Reading a minibinder's interface with an ASCH domain

Our target is an ASCH domain-containing protein from Bacillales incertae sedis. The site combines helices, strands and loops, with hydrophobic and aromatic side chains lying near acidic ones.

The target sequence is: MPEFRCISIDQPYAYLIAVGAKTIEVRSWKTRHRGPLVIAATARSWSADTEEGTRLTLPGGIAVGIVDLVDVRPFLREDVEAAYMLEEDYEEGYFAWVLENARPIRPFPIRGQQGLYRCTFDPEYITPDELDALLVKETPSSGKSRSR

We start from this 65-residue minibinder: MKFKFDLVFSGGQSEKQIYLTTIRLLAFMINQLEKNPDADEDQKRRYESIYNEAVRKYKKAAEEE

Predicted structure:
Amino acid sequence: MPEFRCISIDQPYAYLIAVGAKTIEVRSWKTRHRGPLVIAATARSWSADTEEGTRLTLPGGIAVGIVDLVDVRPFLREDVEAAYMLEEDYEEGYFAWVLENARPIRPFPIRGQQGLYRCTFDPEYITPDELDALLVKETPSSGKSRSR
Amino acid sequence: MKFKFDLVFSGGQSEKQIYLTTIRLLAFMINQLEKNPDADEDQKRRYESIYNEAVRKYKKAAEEE
Repeated sequence: MPEFRCISIDQPYAYLIAVGAKTIEVRSWKTRHRGPLVIAATARSWSADTEEGTRLTLPGGIAVGIVDLVDVRPFLREDVEAAYMLEEDYEEGYFAWVLENARPIRPFPIRGQQGLYRCTFDPEYITPDELDALLVKETPSSGKSRSR
Repeated sequence: MKFKFDLVFSGGQSEKQIYLTTIRLLAFMINQLEKNPDADEDQKRRYESIYNEAVRKYKKAAEEE
């Protein structure tokens, strides 16, 4: 089984990287690593409720995609949109990790770690639509009232 | 009136940033559903509801700055 370098990122940002929407990851530290980088969602899930009393969830604790890390350079104000940040959140002294060739994978359970760690598994590449179907969960917000 | 919009904060983000991220996430997801001829219309409507609520909250947060 191949070995990869891996990084943990909070949802929904891990999902957005895996589908190619977020192309800049911002970190206070840099690396010499280039090439394949596994994107793992941290244990923290993301959720939102609907008016209809359902909850949408993006789960954590899983690897969701592989990208190519092509550059690590100073984070610039013009990187803010690609990083999914606001103009007012820009700060000097951070690094932009430039990501390309996003490839969703079948969600694979992974124990996240700090920094840039190693993981070993056989990735199954899937489409963004398949990732969405596997990853986005819809559950009742108050589930007992619907079970009769 | 029973709108319940409950976002889990992550990374110490501002209220405005959380709503903008939700808007951009849902815009992407709705666009993907529109490209799929077999997409569930009820799913699209639910995503649009979340999107529209996030837009309202974002505009309110931006005006109060």

Every structure and binding outcome here is computed, not measured. We compare each mutant with the parent sequence, meaning the best design so far.

We begin in the binder's first helix with R24I, which is predicted to bind worse, so we drop it. R24 hydrogen-bonds to the backbone of target E81 and packs against target Y84. Isoleucine cannot donate that bond, a possible reason why the mutant finds no reliable pose.

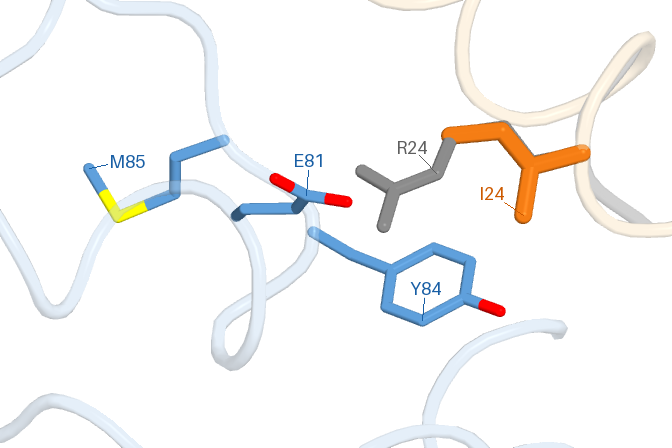
R24I laid onto the earlier pose near E81, Y84 and M85, with the old side chain gray, the new one orange and target residues blue. Only one of the repeated predictions is pictured each time, with dashes for its possible hydrogen bonds; only those that persist from model to model count as bonds in the text.

For K16L, the prediction is weaker binding than the parent's. K16 rests against target L86 and forms a salt bridge with target E88. Leucine offers a hydrophobic surface but no charge, and its placement is uncertain.

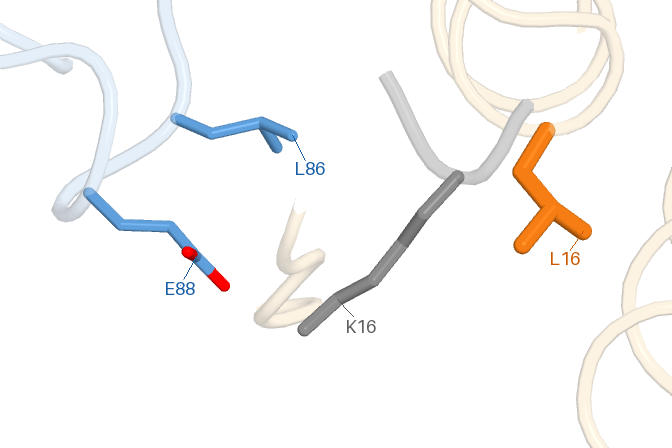
K16L beside target L86 and E88.

The binder bearing K16G is expected to engage the target less tightly than the parent does. Glycine removes both charge and packing surface, and again no dependable pose emerges. The common loss at this position is the positive charge, which suggests the salt bridge matters.

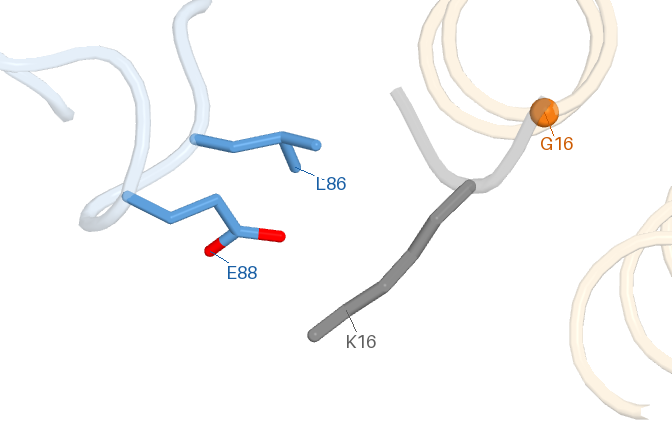
K16G beside target L86 and E88.

The binder with L25E underperforms the parent in predicted binding. L25 sits among target P12, Y15, L16 and W46. Burying a carboxylate in that hydrophobic pocket would probably be costly, and the mutant cannot be placed with confidence.

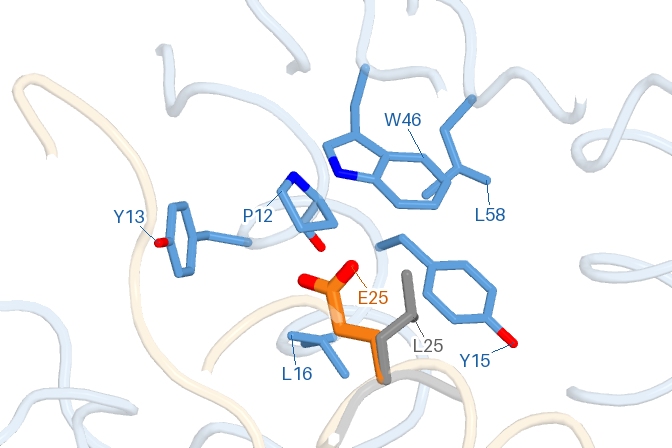
L25E laid onto the earlier pose near target P12, Y15, L16 and W46.

K2Y is predicted to bind better, so it becomes the parent sequence. Neither lysine nor tyrosine at this loop position touches the target steadily. The pose shifts, but the contacts do not explain the gain.

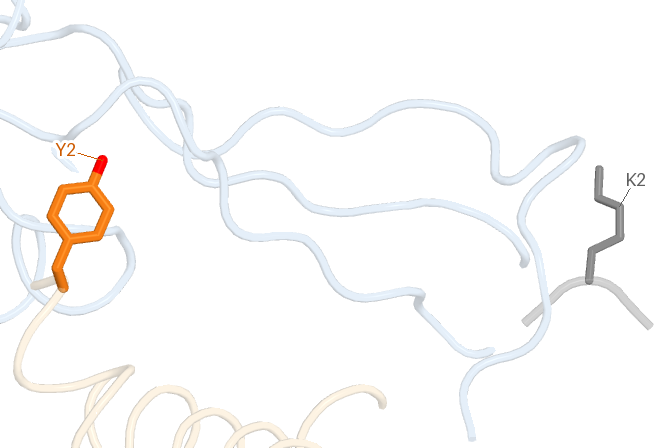
K2Y with the old binder laid onto the new pose, and no target residue close enough to draw.

With L25A, modelled binding is far weaker than the parent's. Alanine is too short to replace leucine against target P12, Y15, L16 and W46, and no convincing pose is found. Taken with the glutamate result, this suggests the pocket needs hydrophobic bulk.

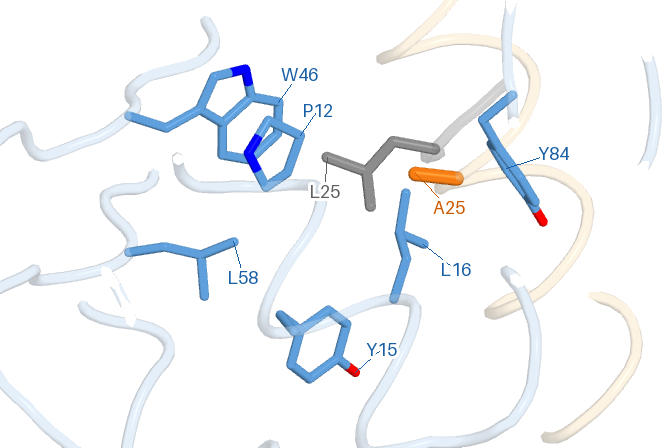
L25A among target P12, Y15, L16 and W46.

The binder bearing R24Q is computed to hold the target less tightly. Glutamine still packs on target Y84 but loses the hydrogen bond to the target's E81 backbone. The pose moves, and binder M29 leaves target Y15. Since isoleucine also fell short, arginine's long reach and hydrogen bonding seem valuable here.

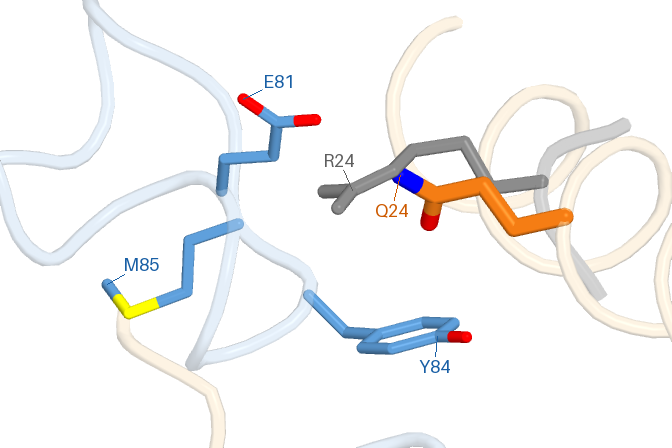
R24Q near target E81, Y84 and M85.

The binder with T21V outbinds the parent by a large predicted margin, and we carry it forward. Threonine packs on target P12 and Y13 and hydrogen-bonds to Y13. Valine, with a methyl in place of the hydroxyl, keeps the packing in a shifted pose. The hydrogen bond appears dispensable, though the contacts alone do not account for so large a gain.

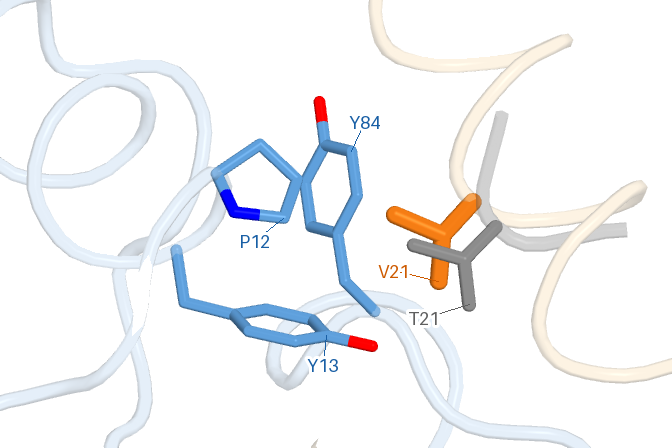
T21V beside target P12, Y13 and Y84.

D6N brings no predicted gain or loss, so the parent stays. In the current pose, this loop aspartate hydrogen-bonds to target S28, including its backbone. Asparagine only grazes target R44 as the binder shifts, so those bonds seem to be expendable.

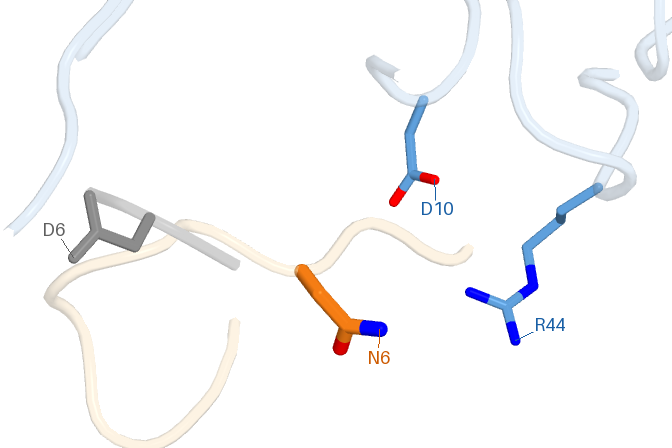
D6N near target D10 and R44, with the old binder laid onto the new pose.

For K4H, computed binding is about as strong as the parent's. The loop lysine has no lasting target contact, while histidine leans on target R44 in an altered pose. The added contact brings no evident benefit, and we keep lysine.

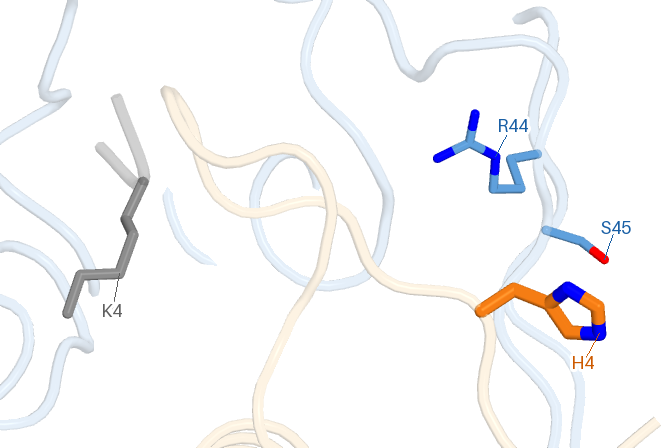
K4H near target R44 and S45, with the old binder laid onto the new pose.

The binder bearing L20Y is expected to engage the target more tightly, and becomes our parent. Leucine, in the first helix, packs on target L86, whereas the larger tyrosine spans both M85 and L86. As the pose adjusts, binder K16 gains packing on target E88 and binder V21 on target Y84, while binder Q17 loses its packing on L86. Broader coverage of this target loop plausibly explains the gain.

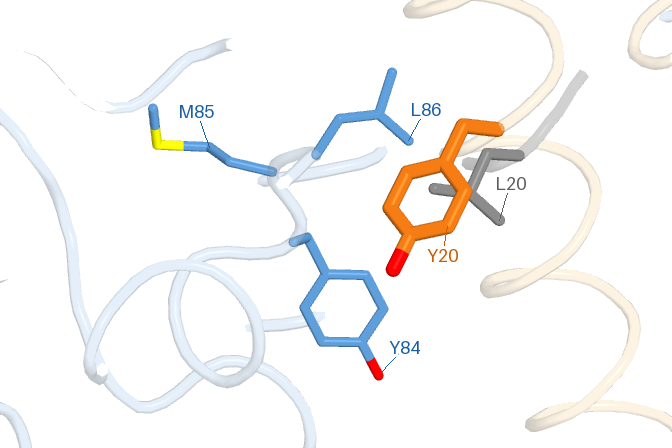
L20Y against target Y84, M85 and L86.

The binder with V21T roughly matches the parent in predicted binding, so valine stays. Threonine regains its hydrogen bond to target Y13 and keeps the packing on P12 and Y13, but gives up target Y84 as the pose moves. Notice that reversing a large gain now costs little. Valine's advantage apparently depends on its surroundings, which now include binder Y20.

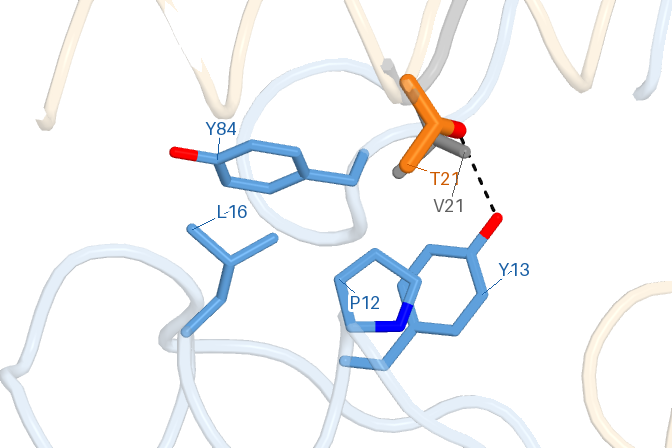
V21T beside target P12, Y13, L16 and Y84.

F28M leaves predicted binding about level, and we retain phenylalanine. Its ring, on the first helix, lies against target V19 and A21, while flexible methionine reaches Y15, L16 and V19. In the shifted pose, binder F5 picks up target D89 and binder L25 loses target L58. One hydrophobic arrangement seems to replace another.

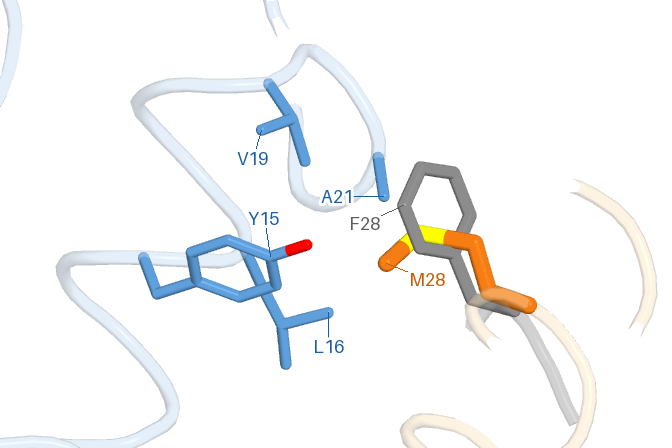
F28M near target Y15, L16, V19 and A21.

With F5R, modelled binding is about the same as the parent's. This loop phenylalanine has no stable target contact in the parent, whereas arginine forms a salt bridge with target D10. The pose changes, and binder L7 meets target V26. We leave the substitution behind, its new ion pair perhaps offset by the cost of shedding water.

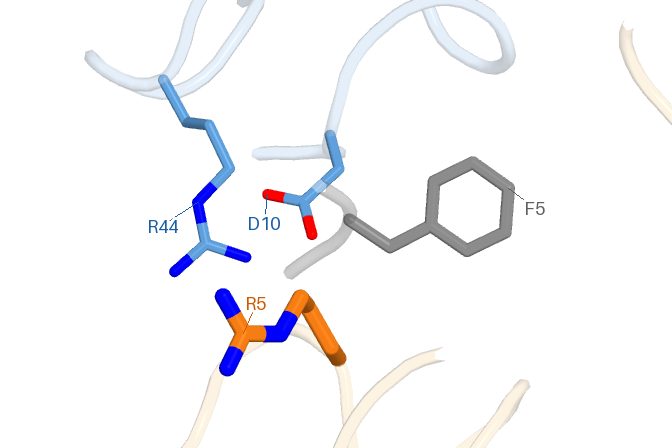
F5R near target D10 and R44, with the old binder laid onto the new pose.

The binder bearing T22N is predicted to hold on about as tightly as the parent, which we keep. Threonine, in the first helix, now only brushes target W46, while asparagine packs on it and hydrogen-bonds to it. The pose shifts and binder V21 loses target Y84, so the changes may cancel.

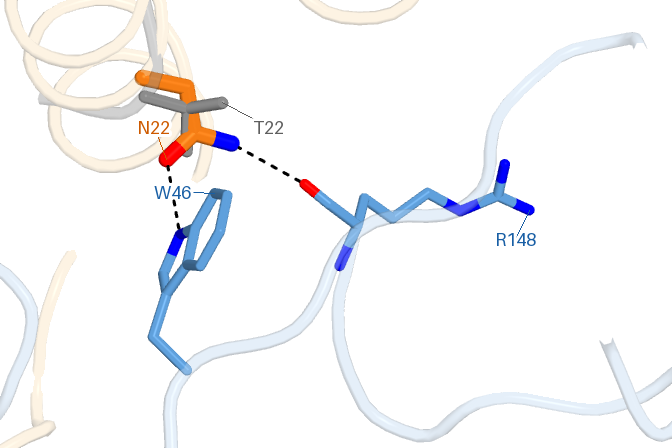
T22N near target W46 and R148.

The binder with E65R essentially matches the parent in computed binding and is not adopted. The terminal glutamate lies near the like charge of target E88. Arginine removes that pairing but forms no steady contact, and binder V21 loses target Y84 as the pose moves. Any repulsion at this chain end is probably minor.

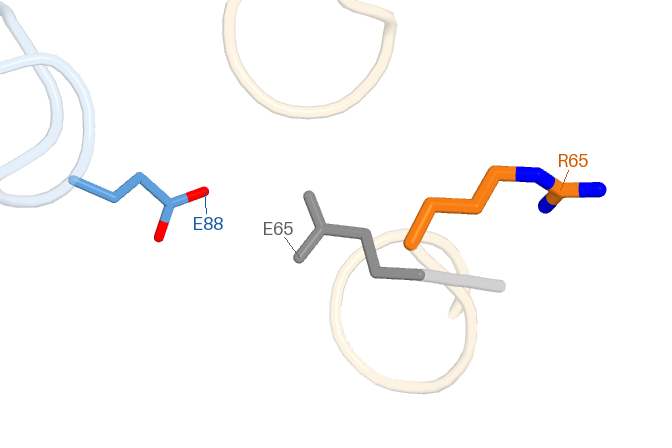
E65R near target E88.

F28L shows no predicted gain or loss, and the parent stands. Where phenylalanine packs on target V19 and A21, the smaller leucine only skims them, along with Y15 and L16. Together with methionine, it suggests this position tolerates hydrophobic side chains of different shapes.

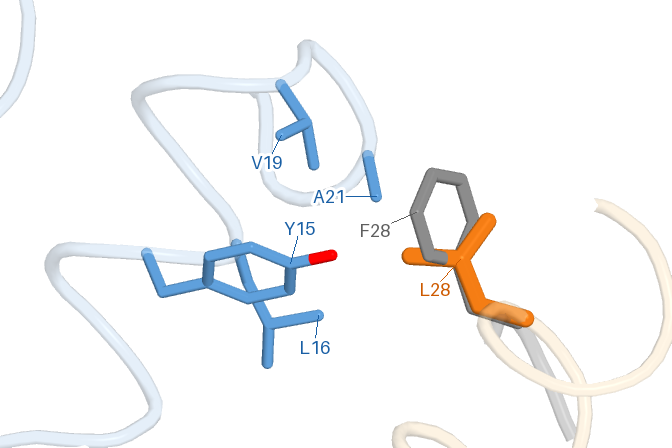
F28L near target Y15, L16, V19 and A21.

The best design therefore carries K2Y, T21V and L20Y. It is predicted to bind far better than the starting design, with a confidently modelled interface.

Its sequence is: MYFKFDLVFSGGQSEKQIYYVTIRLLAFMINQLEKNPDADEDQKRRYESIYNEAVRKYKKAAEEE

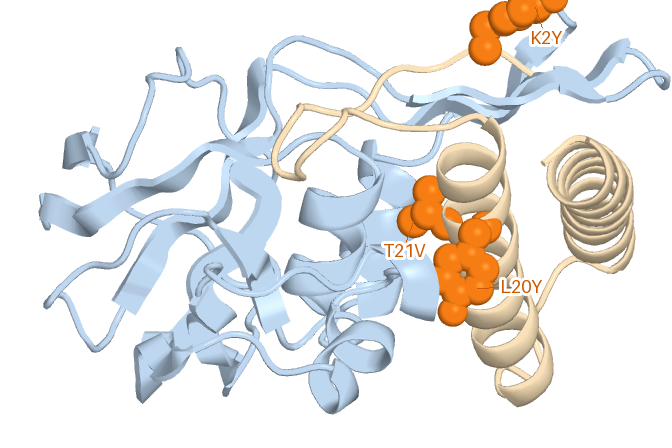
The final complex, with the target pale blue, the binder pale orange and the side chains changed from the start as orange spheres.

So what does this target want? The predictions favor an interface carried by the binder's first helix. Position 25 needs a bulky hydrophobic side chain, here leucine, for the target's P12, Y15, L16 and W46 pocket. Arginine at 24 reaches the target's E81 backbone, lysine at 16 pairs with target E88, and tyrosine at 20 covers target M85 and L86. Position 21 takes a small branched residue against target P12 and Y13, with valine favored before Y20 is present and threonine comparable afterwards. Position 28 accepts phenylalanine, methionine or leucine.

The second helix adds binder R46 against target E138, and binder Y47 and I50 against target L56, though these go untested. Tyrosine at 2 is favored for reasons the contacts leave open. The predictions argue against shrinking or charging L25, removing the charge of K16, or trading R24 for a shorter neutral residue. They show no clear reward for extra contacts at binder positions 4, 5 or 22.